Client: The target is a putative integron gene cassette protein from bacteria: MQEVLRNFAVFLMGQNFLLEVDGHESLQGFFVTVRVEEADEGAAAIAAIKRVRSIDLIAMALSRTLDLQPTIEVRVVHELPESIKMKDTELSLFPMSECD

My starting minibinder is: GKELLKLILDIIEEIIERFFKDKKTKEVVKKYKKELIKTDFSKNEMIKFLSKLMIEILKFFRNKKSREFLNSIFKNAFDLIQ

The predicted pose of the binder on its target:
Amino acid sequence: MQEVLRNFAVFLMGQNFLLEVDGHESLQGFFVTVRVEEADEGAAAIAAIKRVRSIDLIAMALSRTLDLQPTIEVRVVHELPESIKMKDTELSLFPMSECD
Amino acid sequence: GKELLKLILDIIEEIIERFFKDKKTKEVVKKYKKELIKTDFSKNEMIKFLSKLMIEILKFFRNKKSREFLNSIFKNAFDLIQ
Repeated sequence: MQEVLRNFAVFLMGQNFLLEVDGHESLQGFFVTVRVEEADEGAAAIAAIKRVRSIDLIAMALSRTLDLQPTIEVRVVHELPESIKMKDTELSLFPMSECD
Repeated sequence: GKELLKLILDIIEEIIERFFKDKKTKEVVKKYKKELIKTDFSKNEMIKFLSKLMIEILKFFRNKKSREFLNSIFKNAFDLIQ
């Protein structure tokens, strides 16, 4: 049985990641947009989270269990025509002081 | 084009809602989402559309930190068009 895969862009935001910036660690959030091919929006969200958790910088931060409770949230899921092969963005970091 | 612009506007709206909580800026983004009635956007038309949006939003923010953050958001948006 074959599933028909659909093309999705997924925008994710991370919070409370202890990351090194300019030689010292500080609390950072991030945003990133990735492209996944999955059967539906739910599957796309799950696959996008897995991909972001696998980014070396993020995986290393997650392996350090902290009371800070880092989170990764899917904020936008948008289906794209198959002709649009959007590239994943790089992580955009921001200090947590800019998050409400 | 239109679908890519719609994605970009949804991302910008989410970032603005999360970080700026500015009613005027949210209204500008919603206005531009309504103007996405054209079905065919060339690369140059998409750049022009986003440039106008960027200029309108930056008018609301004077402090250097906010303007730099907004510039980085739009730089990422322009890169998505490339």

How does it sit?

Consultant: Its first and fourth helices lie against the target's strands and nearby loops. Binder L7, I11, I15 and F69 cover a nonpolar patch of target A9, F11 and F31, while binder E14 and K65 form salt bridges with target R75 and E98. All structures and outcomes here are computed predictions, not measurements. Each mutant is compared with the template, the best design so far.

Client: What happens to binding with I to Q at position 11?

Consultant: Predicted binding gets weaker. Glutamine still touches target F11 and adds a hydrogen bond to T33, but a polar amide probably suits this aromatic surface less than isoleucine does.

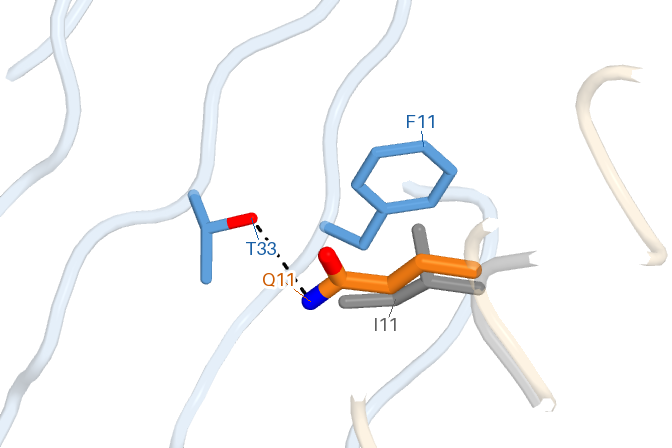
I to Q at position 11 beside target F11 and T33, with the old side chain gray, the new one orange and target residues blue. These views use one predicted model apiece and draw its polar contacts as dashes; the text counts only contacts that most of the models share.

Client: How does a mutant with L to V at position 7, F to R at 69 and D to E at 79 compare?

Consultant: It falls short of the template in the model. Binder V7 still touches target A9 and H78, and E79 reaches the E90 backbone, but R69 leaves target F31 for F94. Lost aromatic packing may matter, though the replacements come together.

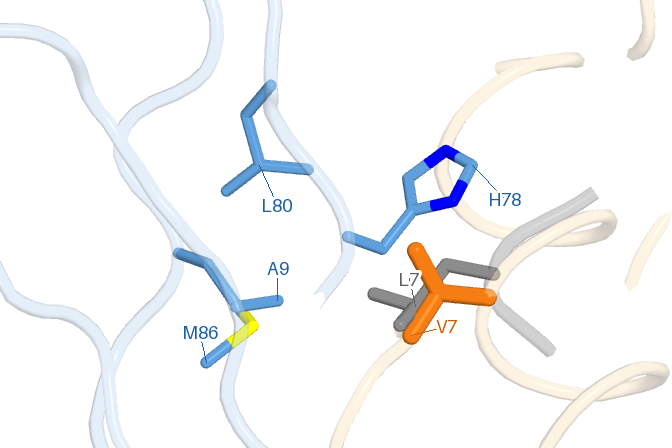
L to V at position 7, with target A9 and H78.

Client: Any penalty from E to K at position 3, L to M at 7 and D to F at 10?

Consultant: Yes, a large predicted penalty. The original residues lie against target A9, V76, H78 and P81. The mutant has no reliable placement, so I cannot single out a cause.

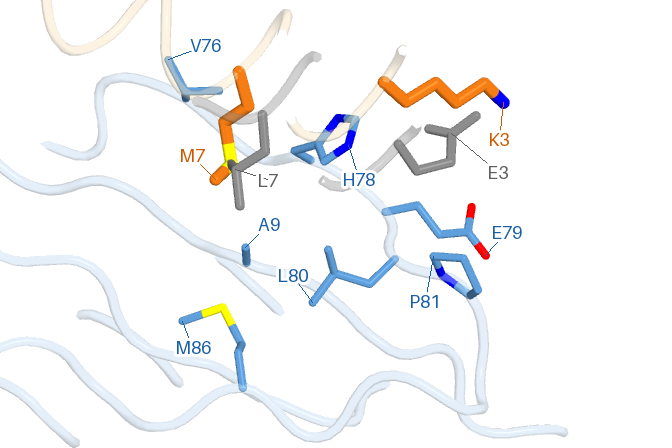
L to M at position 7 and E to K at 3, with target A9, H78 and P81.

Client: What if we go with L to V at position 7 alone?

Consultant: Modelled binding weakens. Valine keeps target H78 but loses A9, and binder E3 loses its side-chain hydrogen bond to H78. The shorter side chain probably fills this spot less well.

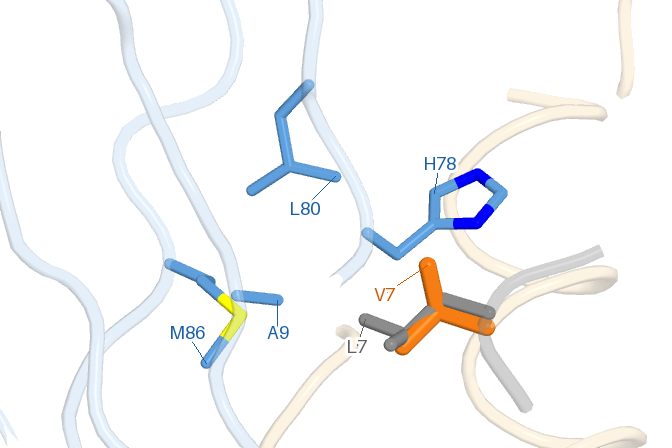
L to V at position 7, near target A9 and H78.

Client: How does D to E at position 79 compare on its own?

Consultant: It closely matches the template's predicted affinity. Aspartate has no lasting contact, whereas glutamate hydrogen-bonds to the backbone of target E90, without evident benefit. We keep aspartate.

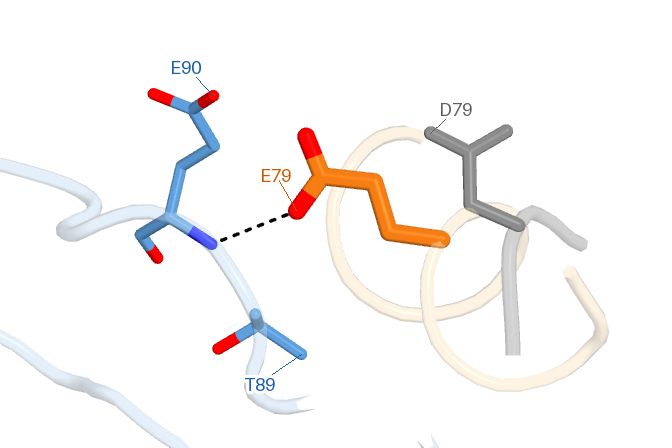
D to E at position 79, with target T89 and E90.

Client: Any penalty from F to V at position 19?

Consultant: None predicted, and no bonus either. Valine keeps target F94 and trades E98 and C99 for F31, so the ring seems dispensable here. The template stays.

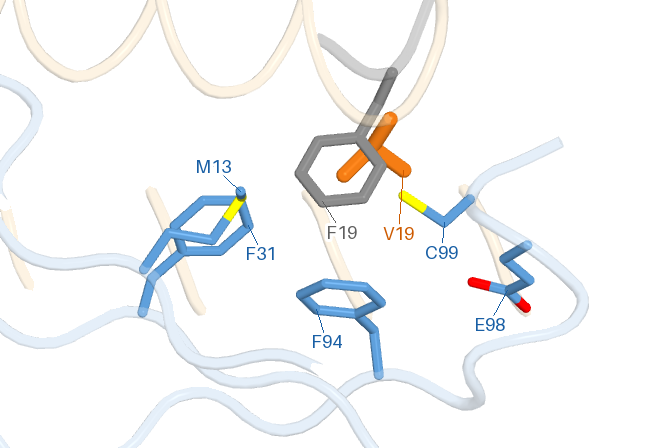
F to V at position 19, with target F31, F94, E98 and C99.

Client: What happens with L to H at position 7?

Consultant: Predicted binding gets much weaker, and the model cannot place the binder with confidence. Leucine fits against target A9 and H78; a rigid, polar ring presumably does not.

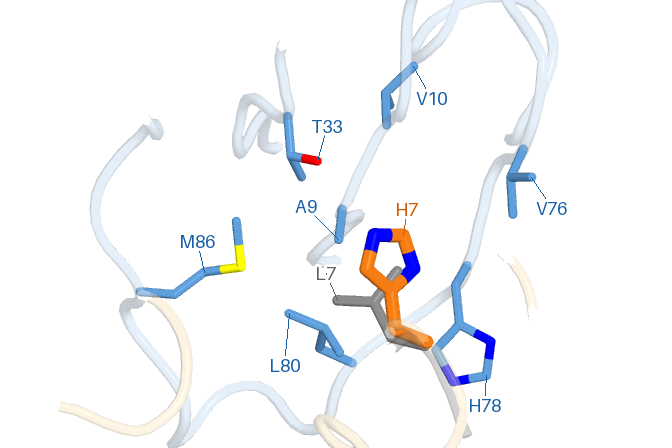
L to H at position 7, with target A9, V76 and H78.

Client: I would like to know how S to A at position 72 compares.

Consultant: It far outperforms the template in the model. Serine makes no consistent contact, while alanine nestles against target F31, S92 and F94. The binder shifts, bringing its I11 and E14 onto target V76, and D10 replaces E3 in hydrogen-bonding to target H78. Removing the hydroxyl probably lets the helix settle against the aromatic rings. This mutant becomes the template.

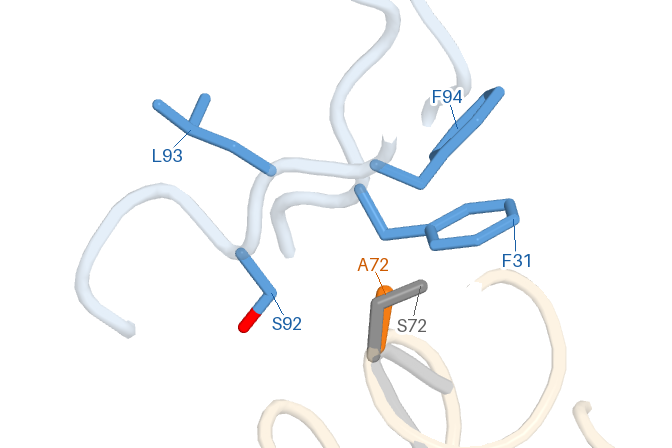
S to A at position 72, with the old binder laid onto the new pose beside target F31, S92 and F94.

Client: Any penalty from F to R at position 69?

Consultant: Yes, a predicted penalty. Phenylalanine now touches target M13, F31 and F94, and arginine keeps only F94. A charged group seems a poor substitute in this nonpolar cluster.

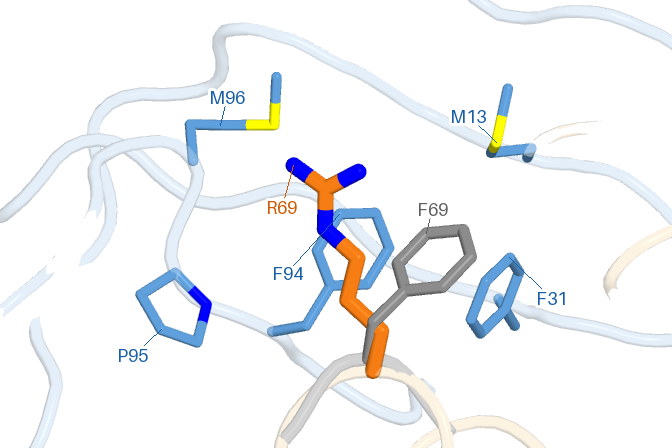
F to R at position 69, with target M13, F31 and F94.

Client: What happens with E to L at position 3, E to Q at 14 and F to M at 69?

Consultant: Nothing really; predicted binding is roughly unchanged. Binder L3 adds target I84 to its P81 contact, Q14 loses the salt bridge to target R75, and M69 keeps target F31 and F94 but not M13. Gains and losses may cancel, and the template stays.

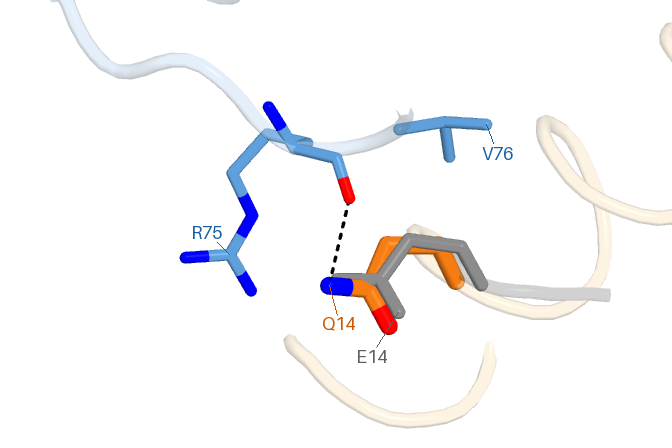
E to Q at position 14, with target R75 and V76.

Client: How does E to K at position 3, with E to L at 68 and K to Y at 75, compare?

Consultant: It falls far short in predicted affinity. Binder K3 leaves target P81 and only grazes I84, Y75 scarcely reaches target S92, and L68 stays on target P95. The hydrogen bond from binder D10 to target H78 also goes. No single replacement can be blamed.

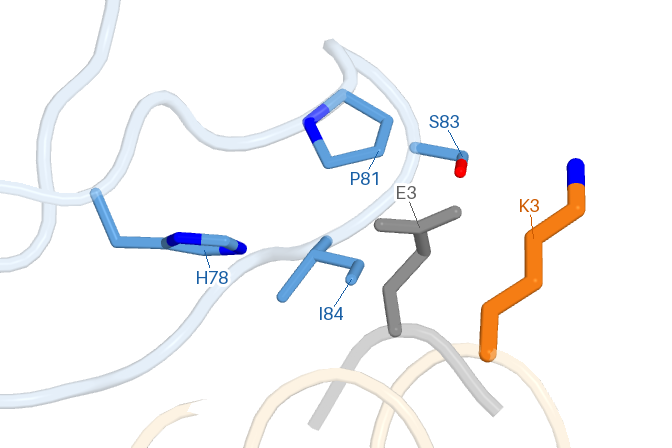
E to K at position 3, with target H78, P81 and I84.

Client: Any penalty from D to N at position 79?

Consultant: The model shows neither penalty nor bonus. Both residues touch target T89 and hydrogen-bond to the E90 backbone, so the charge appears unnecessary. Aspartate stays.

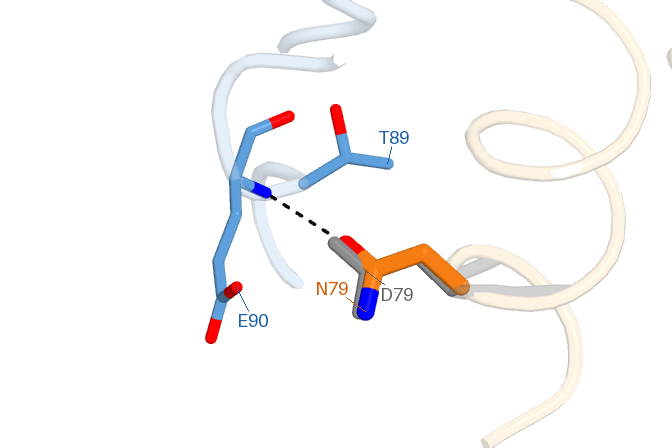
D to N at position 79, with target T89 and E90.

Client: What if we go with A to L at position 72?

Consultant: Binding is expected to weaken. Leucine keeps target F31 and S92 but loses F94, and binder D10 and I11 lose target H78 and V76 respectively. Its bulk probably prevents the close seating that alanine allows.

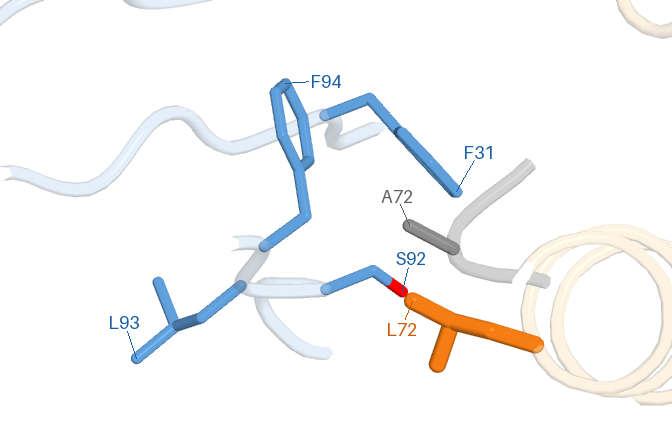
A to L at position 72, with target F31, S92 and F94.

Client: How does I to F at position 73 compare?

Consultant: It falls far below the template in the model. Isoleucine rests on target F31, but phenylalanine finds no stable contact, and binder N76 comes off target F11. The rigid ring may not fit here.

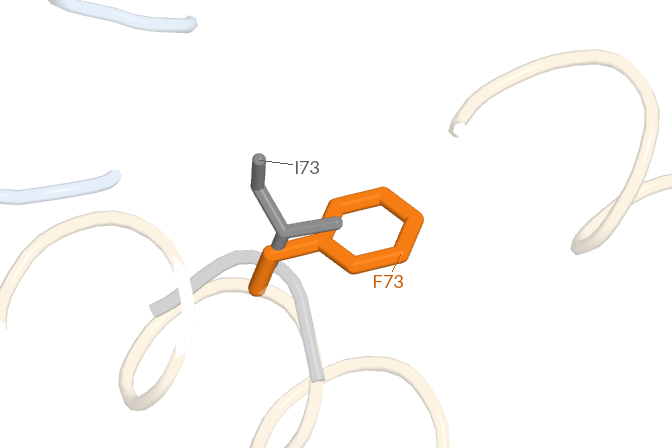
I to F at position 73, with the old binder laid onto the new pose and no target residue close enough to draw.

Client: Any penalty from I to L at position 11, F to N at 19 and D to L at 79?

Consultant: Yes, a large one is predicted. The binder shifts, and its L11 adds target R75 to F11 and V76. Binder N19 loses target M13 and R75, while L79 leaves target T89 and E90 for T33 and R35. Their separate effects are unknown.

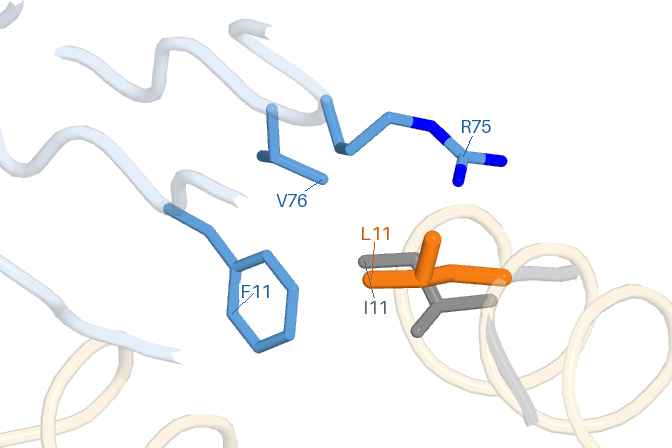
I to L at position 11, with the old binder laid onto the new pose beside target F11, R75 and V76.

Client: What happens with E to Y at position 68, I to M at 73 and D to E at 79?

Consultant: Predicted binding improves, and this becomes the template with all three replacements. Like their predecessors, binder Y68 touches target P95, M73 touches target F31, and E79 meets target T89 and the E90 backbone, so the contacts don't explain the gain. Tyrosine may stack well on proline, and flexible methionine may fit better, but neither is tested alone.

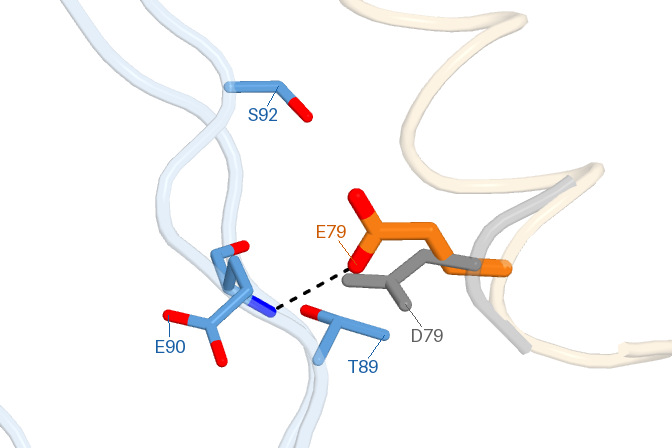
D to E at position 79, with target T89, E90 and S92.

Client: How does E to R at position 3, with I to A at 15 and E to D at 79, compare?

Consultant: Its modelled affinity falls far short. Binder R3 loses target P81 and I84, A15 loses target F11 and F31, and D79 only brushes target T89. Shrinking position 15 plausibly leaves a gap, though that replacement is not isolated.

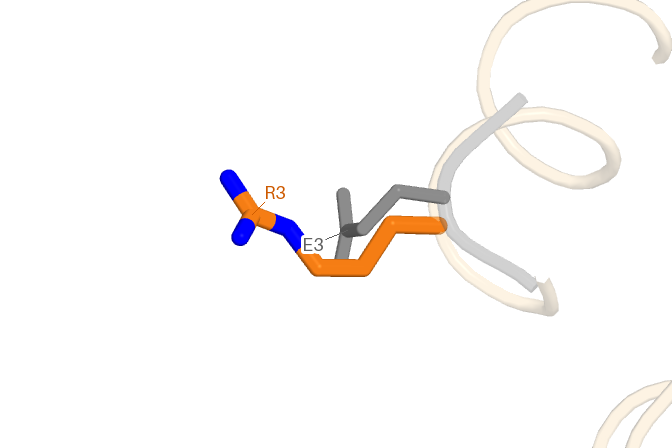
E to R at position 3, with the old binder laid onto the new pose and no target residue close enough to draw.

Client: Which design is best overall?

Consultant: The template with Y68, A72, M73 and E79. It has a confidently modelled interface and is predicted to bind far better than the start: GKELLKLILDIIEEIIERFFKDKKTKEVVKKYKKELIKTDFSKNEMIKFLSKLMIEILKFFRNKKSRYFLNAMFKNAFELIQ

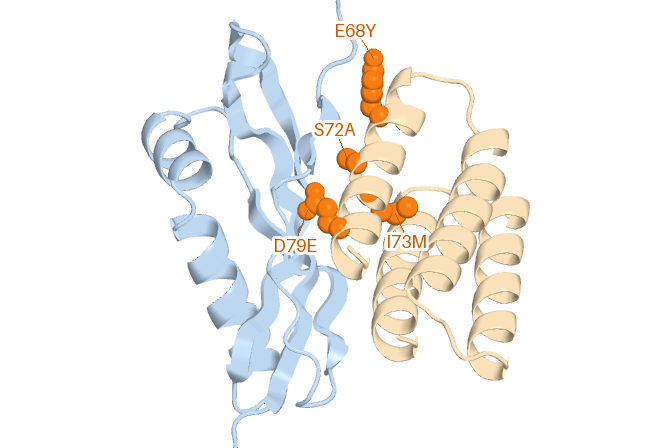
The final complex, with the target pale blue, the binder pale orange and side chains that differ from the start as orange spheres.

Client: What does this target want from a binder?

Consultant: The predictions favor closely fitting nonpolar side chains over target A9, F11, F31 and F94. On the binder, that means leucine at 7, isoleucine at 11 and probably 15, phenylalanine or perhaps methionine at 69, methionine or isoleucine at 73, and above all a small alanine at 72.

Around that core, the best model has binder Y68 on target P95, salt bridges from E14 and K65 to target R75 and E98, and hydrogen bonds from D10 to target H78 and from N76 to target T33 and T89. Binder position 79 tolerates aspartate, glutamate or asparagine, and 19 accepts valine in the starting design.

The predictions argue against valine or histidine at 7, glutamine at 11, arginine at 69, serine or leucine at 72, and phenylalanine at 73. A positive charge at 3 is also suspect, though it only appears alongside other replacements.